An aromatic residue, a phenylalanine in a glycine- and proline-rich loop, marked one side of the site studied here on a DUF1579 domain-containing protein from Actinomycetes. The structures and binding effects described, however plausible, were computed and not measured.

Target sequence: MTTTSRPENHGRPGSADIPDGIPTTRPASLDRLDALTGTWEMEATFAAGYFGPGSPSVTGRDGRTTFEWLDGGFFLTQRFVNEHPAAPSGIAVIGPATDRAGLAVPGAFTQHYYDSRGVARVYQMTLDGGVWKVWREAPGFWQRYTGVISGDGDTITGAWEASADGQEWKHDFGLTYARAS

Starting design, a 66-residue minibinder: EEYIYIALAAIVHGGMDSPEGIERAIERLKELEKEVEENASPKERKYYIKNIRFMLERLEKYRENR

Modelled complex:
Amino acid sequence: MTTTSRPENHGRPGSADIPDGIPTTRPASLDRLDALTGTWEMEATFAAGYFGPGSPSVTGRDGRTTFEWLDGGFFLTQRFVNEHPAAPSGIAVIGPATDRAGLAVPGAFTQHYYDSRGVARVYQMTLDGGVWKVWREAPGFWQRYTGVISGDGDTITGAWEASADGQEWKHDFGLTYARAS
Amino acid sequence: EEYIYIALAAIVHGGMDSPEGIERAIERLKELEKEVEENASPKERKYYIKNIRFMLERLEKYRENR
């Protein structure tokens, strides 16, 4: 009976046994994202004049988004759809933001966003005290969202703002989420 | 009715990541303008062309300034 150790060839114990890169601890602040789980109907509102002098107020109601945890609980997935053919559909993944050393920053999240327009963006995110903030710093088109989650958890009322330079911010459009019935 | 406005918003917001994105958004707005000229009623055409050109001007300003 040959009991041969193969001490060599993998060079490191457990290349098949213990995968590198498995997180050891789930950041507890991810529990804050539970407030987003479920399916929401989305309503975007553009003020009168947004599309030029005399243009009407416009409300788009055809969007729906679903947030659910990926197995393991480290990432909240989002899928959004619009029945309106001109409005985007897509996916996002939300997880812990990391510092320069690669360590999770408590209470800070990133959202990796992809849609049917071919847009790929990374947003920063916090959710604290019922206030949901999402933003990105990008040349020429800085965006930020602030939404307030209602006391019963069934409505998020908020708006996007935009800035060309990160200094002067202007209202862009309203965006409200209501839990789907 | 609100199809045109939702399309305008989606095209403009989707293009504002890079100079290349802005150019693509401008071309998409020009395509939308042509589509409206061909398919909208005369009253709607006049109105929507004005809105499309307003949004083109916004994109051109973003291109020049940032």

That phenylalanine was the target's F51, contacted by Y5, L8 and A9 on binder helix 1 and by N51, F54 and M55 on helix 3. Binder H13 hydrogen-bonded to target Y50 and D172, and binder D17 formed salt bridges with target R121 and R136. All edits were made in the binder, and each candidate was compared with the template, the best design up to that point.

Candidate 1 carried A10V and N51D, and its predicted affinity was sharply down. On helix 1, V10 packed against target A87 but lacked alanine's backbone hydrogen bond to target R117. On helix 3, D51 still touched target F51 but no longer bonded to its backbone, plausibly because aspartate lacks asparagine's side-chain donor. Binder H13 also lost its bond to target Y50. The starting design remained the template.

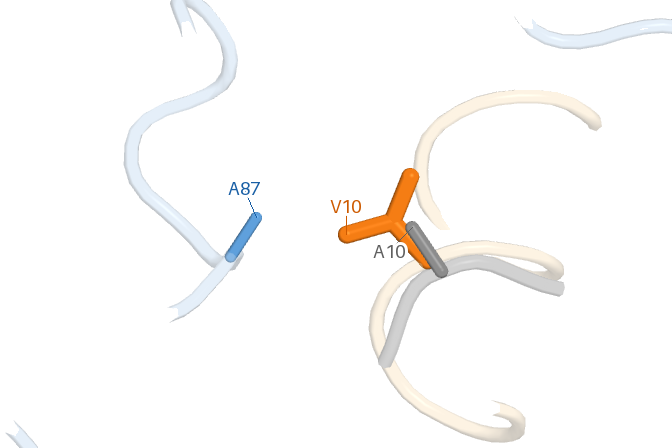
A10V beside target A87, with the old binder laid onto the new pose (old side chain gray, new one orange, target residues blue). Dashes in these pictures mark polar contacts in a single prediction; a bond that most other predictions lack is treated as absent in the text.

Following A10S and Y47Q, modelled affinity increased. S10 kept the backbone bond to target R117 and added a hydrogen bond to the backbone of target A86, as suited a small hydroxyl group next to a loop. Position 47 on helix 3 only grazed the target before and after. The new bond was the likelier explanation, although neither edit was isolated. Both were carried into the template.

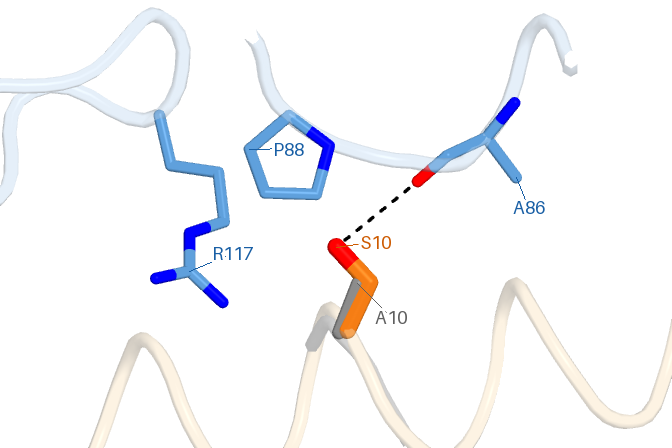
A10S with target A86, P88 and R117.

With L8Y and D17K installed, the binder was predicted to be far inferior, and no reliable complex emerged. L8 had packed against target F51, and D17, in the loop after helix 1, had paired with target R121 and R136. Lysine would have brought positive charge to those arginines, while tyrosine may have crowded F51.

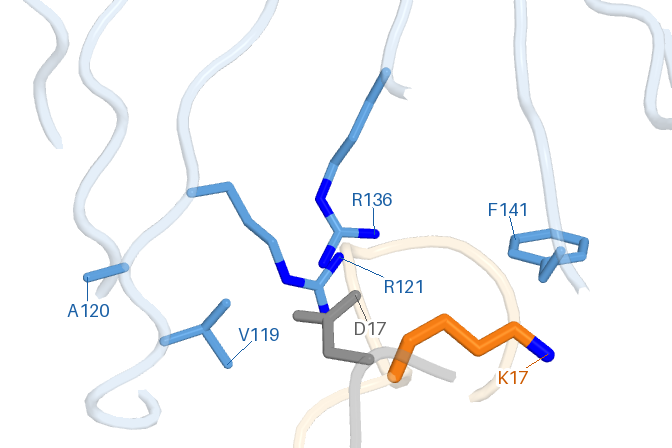
D17K with target V119, A120, R121, R136 and F141.

Y5E and H13G severely compromised predicted affinity and left the binding mode undetermined. Y5 had covered target F51, P56 and V58, a nonpolar patch ill suited to glutamate. H13 had combined hydrogen bonds with packing against target F141 and F173. Glycine offered no side chain for either role and tends to weaken helices.

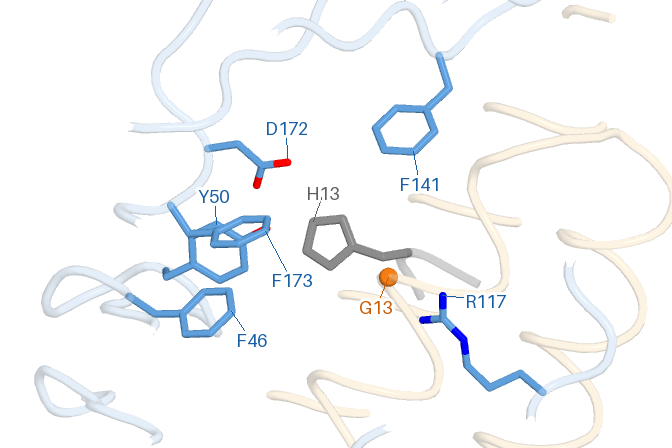
H13G, laid onto the earlier design's pose, with target F46, Y50, R117, F141, D172 and F173.

Candidate 5, bearing D17L and Q47S, was computed to be much weaker and could not be placed with confidence. Q47 had only brushed target P53 and G54, whereas leucine could not replace the salt bridges of D17. Together with D17K, this suggested a need for negative charge at position 17.

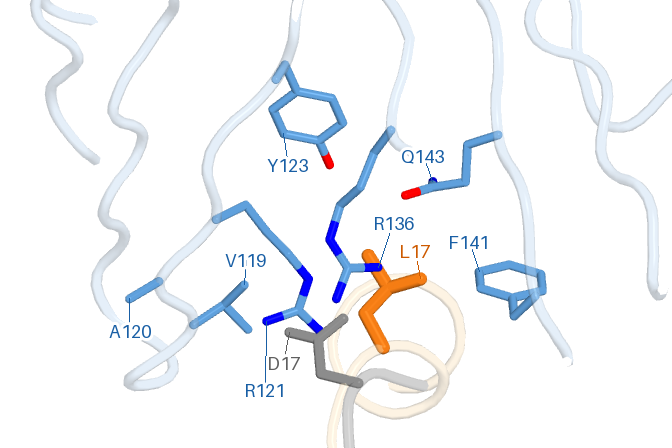
D17L with target V119, R121, Y123, R136, F141 and Q143.

Relative to the template, expected affinity decreased steeply after L8A and S10P. The shorter A8 still reached target F51. P10 packed against target P88 and retained the backbone bond to R117, but the bond to A86 was gone. Proline may also have distorted helix 1, where binder I6 lost contact with target H84.

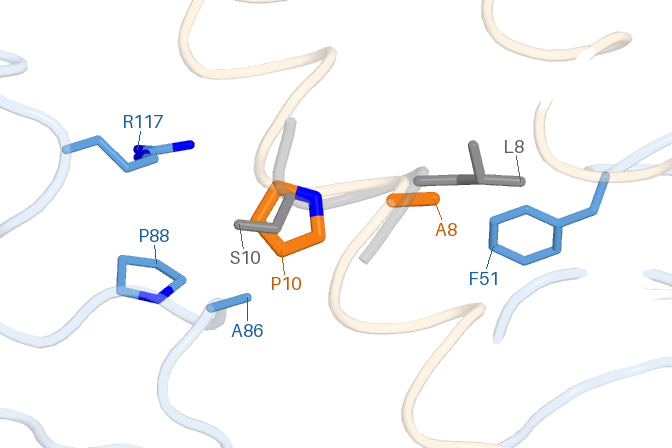
S10P and L8A with target F51, A86, P88 and R117.

With G14A and N51S in place, the design was a superior binder in the model. G14 had merely skirted target R117, V119 and R121, whereas A14 packed against R117, and alanine generally stabilizes a helix better than glycine. S51 preserved both the packing and the backbone bond to target F51. Nearby, binder Q47 settled against target G54, and binder K50 bonded to the backbone of target P53. The gain could not be assigned to either edit alone, and both joined the template.

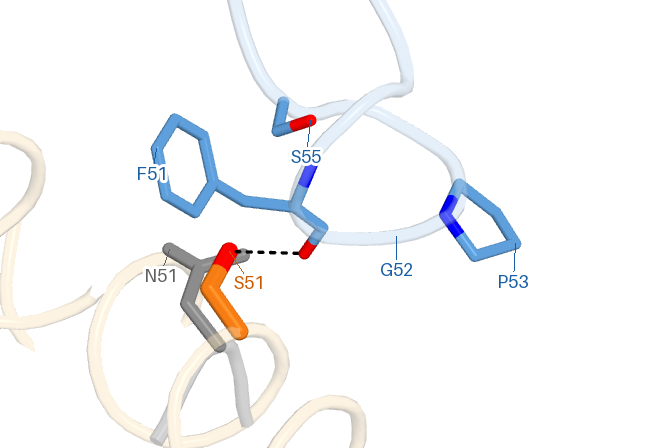
N51S with target F51, G52, P53 and S55.

Y62W and R66Y left predicted affinity essentially unchanged. Position 62, late in helix 3, stayed at the fringe of target G140, and the terminal residue 66 only skimmed the same loop. Neither new ring found substantial packing, and the template was retained.

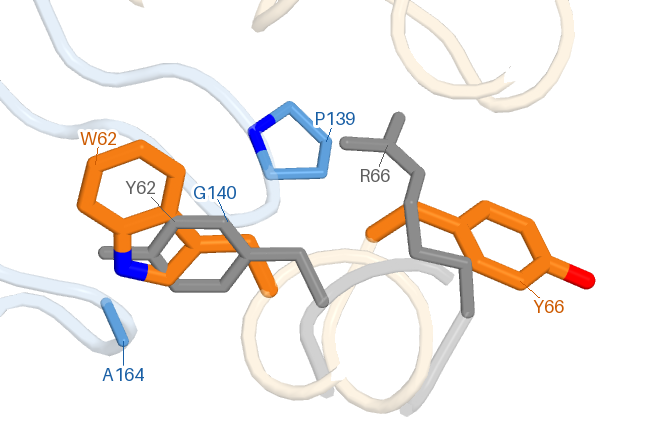
Y62W and R66Y with target P139, G140 and A164.

For candidate 9, with F54Y and R66Y, computed affinity was flat. Y54 on helix 3 lay against target F51, G52 and P53 just as phenylalanine had, suggesting that the ring sufficed. Y66 now hydrogen-bonded to the backbone of target P139, with no net benefit.

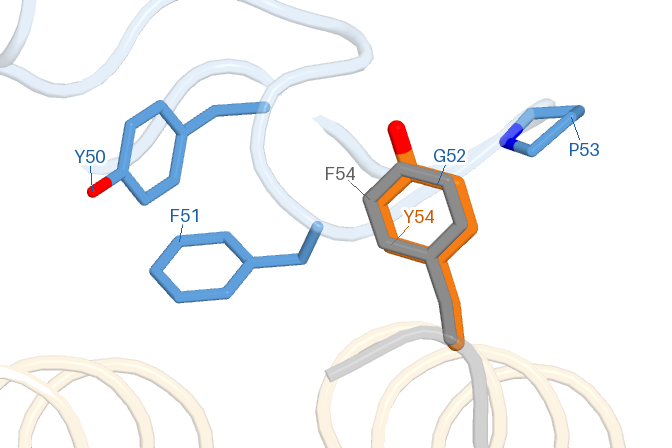
F54Y with target Y50, F51, G52 and P53.

After A7F and H13R, modelled affinity fell far below the template's. A7 on helix 1 had scarcely reached target A86, and F7 packed against P85. R13 formed a salt bridge with target D62 and still touched F173, but gave up histidine's bonds to Y50, D172 and R121 and its packing against F141. Binder S10 also lost its hydrogen bonds. The larger side chains had apparently unseated helix 1.

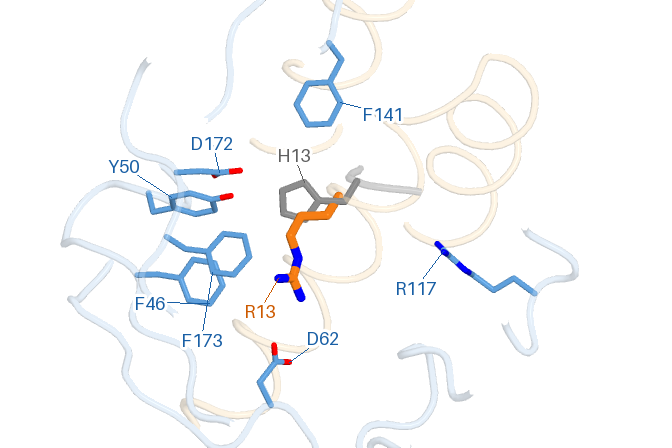
H13R with target F46, Y50, D62, R117, F141, D172 and F173.

Carrying I6F and R58I, the binder was predicted to be about equivalent. I6 had packed against target V58 and H84, while F6 spread across F46, V58, T59 and G60, exchanging one patch for another. On helix 3, R58 had by then only a marginal contact with target Y50, and isoleucine made no persistent one. Neither edit was kept.

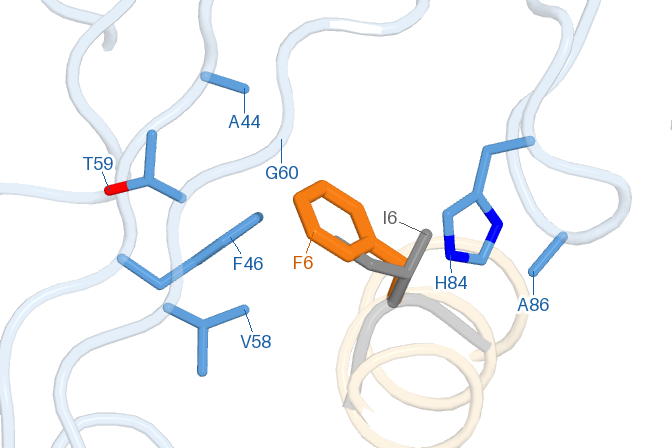
I6F with target F46, V58, T59, G60 and H84.

Y62W and N65H together neither raised nor lowered expected affinity appreciably. W62 here packed against target G140, which tyrosine had only grazed. Position 65, at the end of helix 3, had no stable contact as either residue.

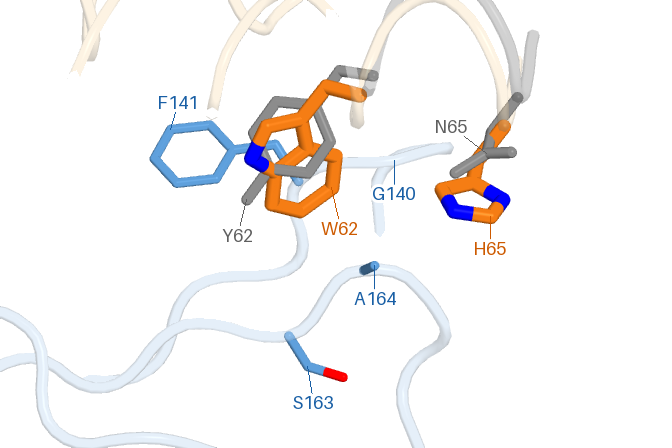
Y62W and N65H with target G140, F141, S163 and A164.

Candidate 13 combined N65H with R66Y, and predicted affinity stayed level. Both positions moved from little or no contact to packing, H65 against target G140 and Y66 against P139, and binder R58 gained a salt bridge with target D172. The added contacts did not explain the lack of improvement.

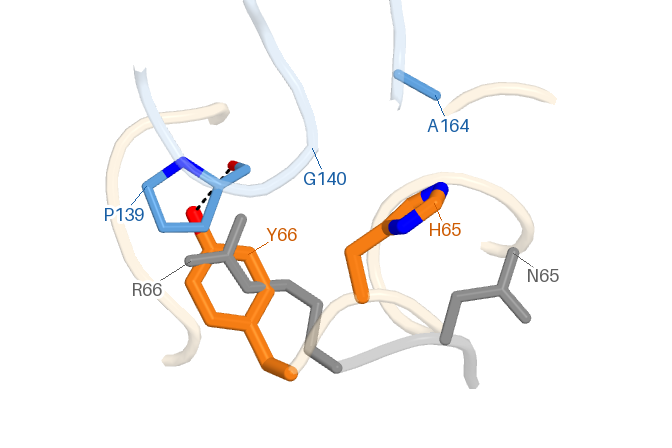
N65H and R66Y with target P139, G140 and A164.

Computed affinity was roughly maintained following F54Y and Y62W. Y54 again reproduced phenylalanine's packing on the target's F51 loop. W62 both packed against target G140 and bonded to its backbone, but such an exposed bond may have done little more than replace one to water.

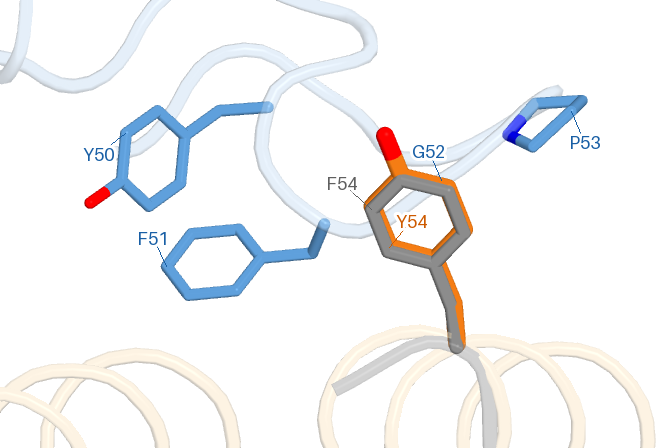
F54Y beside the target loop residues Y50, F51, G52 and P53.

With E2T and Y62W installed, the design was a comparable binder in the model. At the start of helix 1, E2 had brushed target V58 and H84, and T2 brushed only V58. W62 stayed peripheral to target G140, so neither edit altered much of the interface.

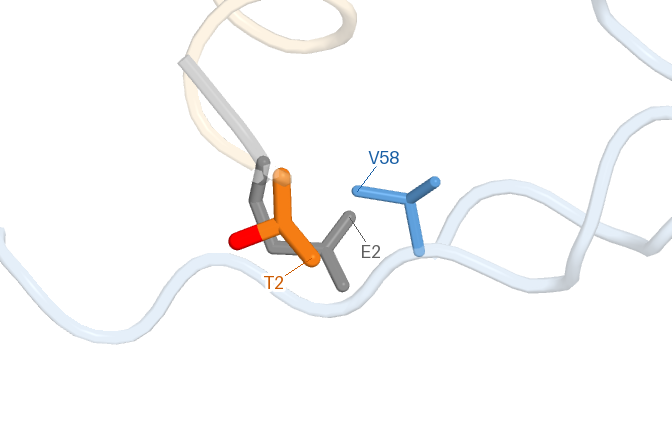
E2T with target V58.

A14V and R66M strongly reduced predicted affinity. V14 touched target V119 as well as R117, but binder D17 lost its packing against target R121, and binder K50 its bond to target P53. M66 lost arginine's faint contact with target P139. Since position 66 had tolerated tyrosine, the likelier cause was valine, whose branched side chain is bulkier than alanine's and less suited to a helix.

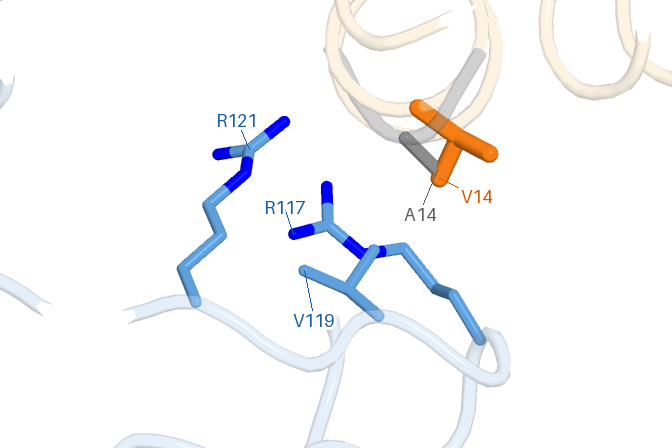
A14V with target R117, V119 and R121.

Candidate 17 contained Y3N and A14D, and its modelled affinity was markedly down. On helix 1, N3 kept contact with target H84 but lost the ring's packing against P85. D14 gained a salt bridge with target R117, yet binder H13 lost its backbone bond to target R121, and binder I6 left target V58. As with valine, position 14 may have lacked room, though the missing tyrosine could also have been responsible.

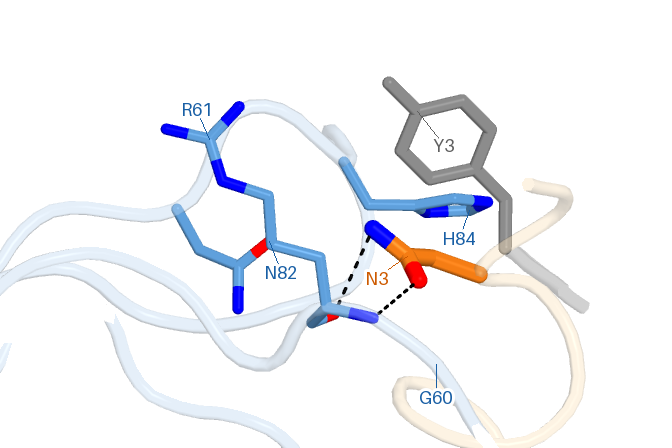
Y3N, with the old binder laid onto the new pose, near target G60, R61, N82 and H84.

Following L8Q and S10T, expected affinity was close to the template's. Q8 still packed against target F51. T10 retained serine's bonds to target A86 and R117 and added packing against R117, while binder Q47 and S51 lost their bonds to the target's F51 loop. Threonine resembles valine in shape, so its tolerance pointed to the hydroxyl as the useful feature.

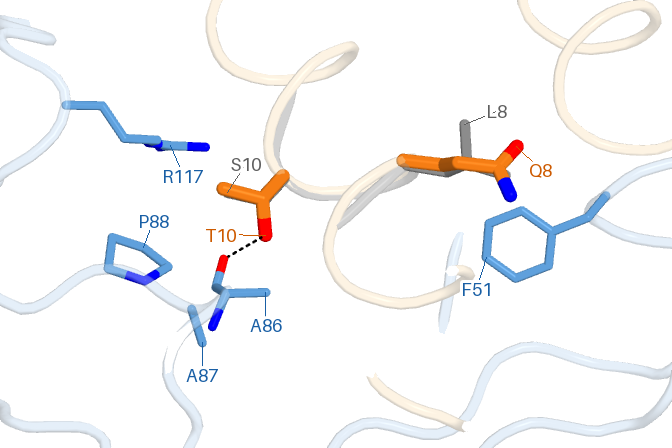
S10T and L8Q with target F51, A86, A87, P88 and R117.

The best design overall was candidate 7, carrying A10S, G14A, Y47Q and N51S. It was predicted to bind better than the starting design, with a confidently modelled interface.

Final sequence: EEYIYIALASIVHAGMDSPEGIERAIERLKELEKEVEENASPKERKQYIKSIRFMLERLEKYRENR

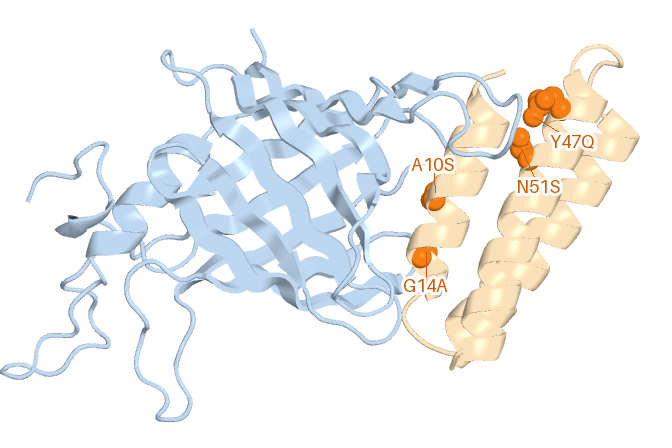
The whole final complex, with the target pale blue, the binder pale orange and side chains that differ from the start as orange spheres.

The predictions favored a binder that enclosed target F51 between helices 1 and 3, using Y5, L8, A9, M55 and an aromatic ring at 54, with a small hydrogen-bond donor at 51. Along helix 1 they favored tyrosine at 3 against target H84 and P85, a hydrophobic residue at 6, serine or threonine at 10 for the target's A86 backbone, and alanine at 14 against target R117. Histidine at 13 suited the mixed polar and aromatic pocket of target Y50, F141, D172 and F173, and aspartate at 17 suited target R121 and R136. Because edits came in pairs, these assignments remained inferences. Extra contacts from binder positions 62, 65 and 66 brought no predicted gain. The changes to avoid were replacing H13, removing the negative charge at 17, placing valine or proline at 10, enlarging 14 beyond alanine, and putting an acid at 5 or 51 beside target F51.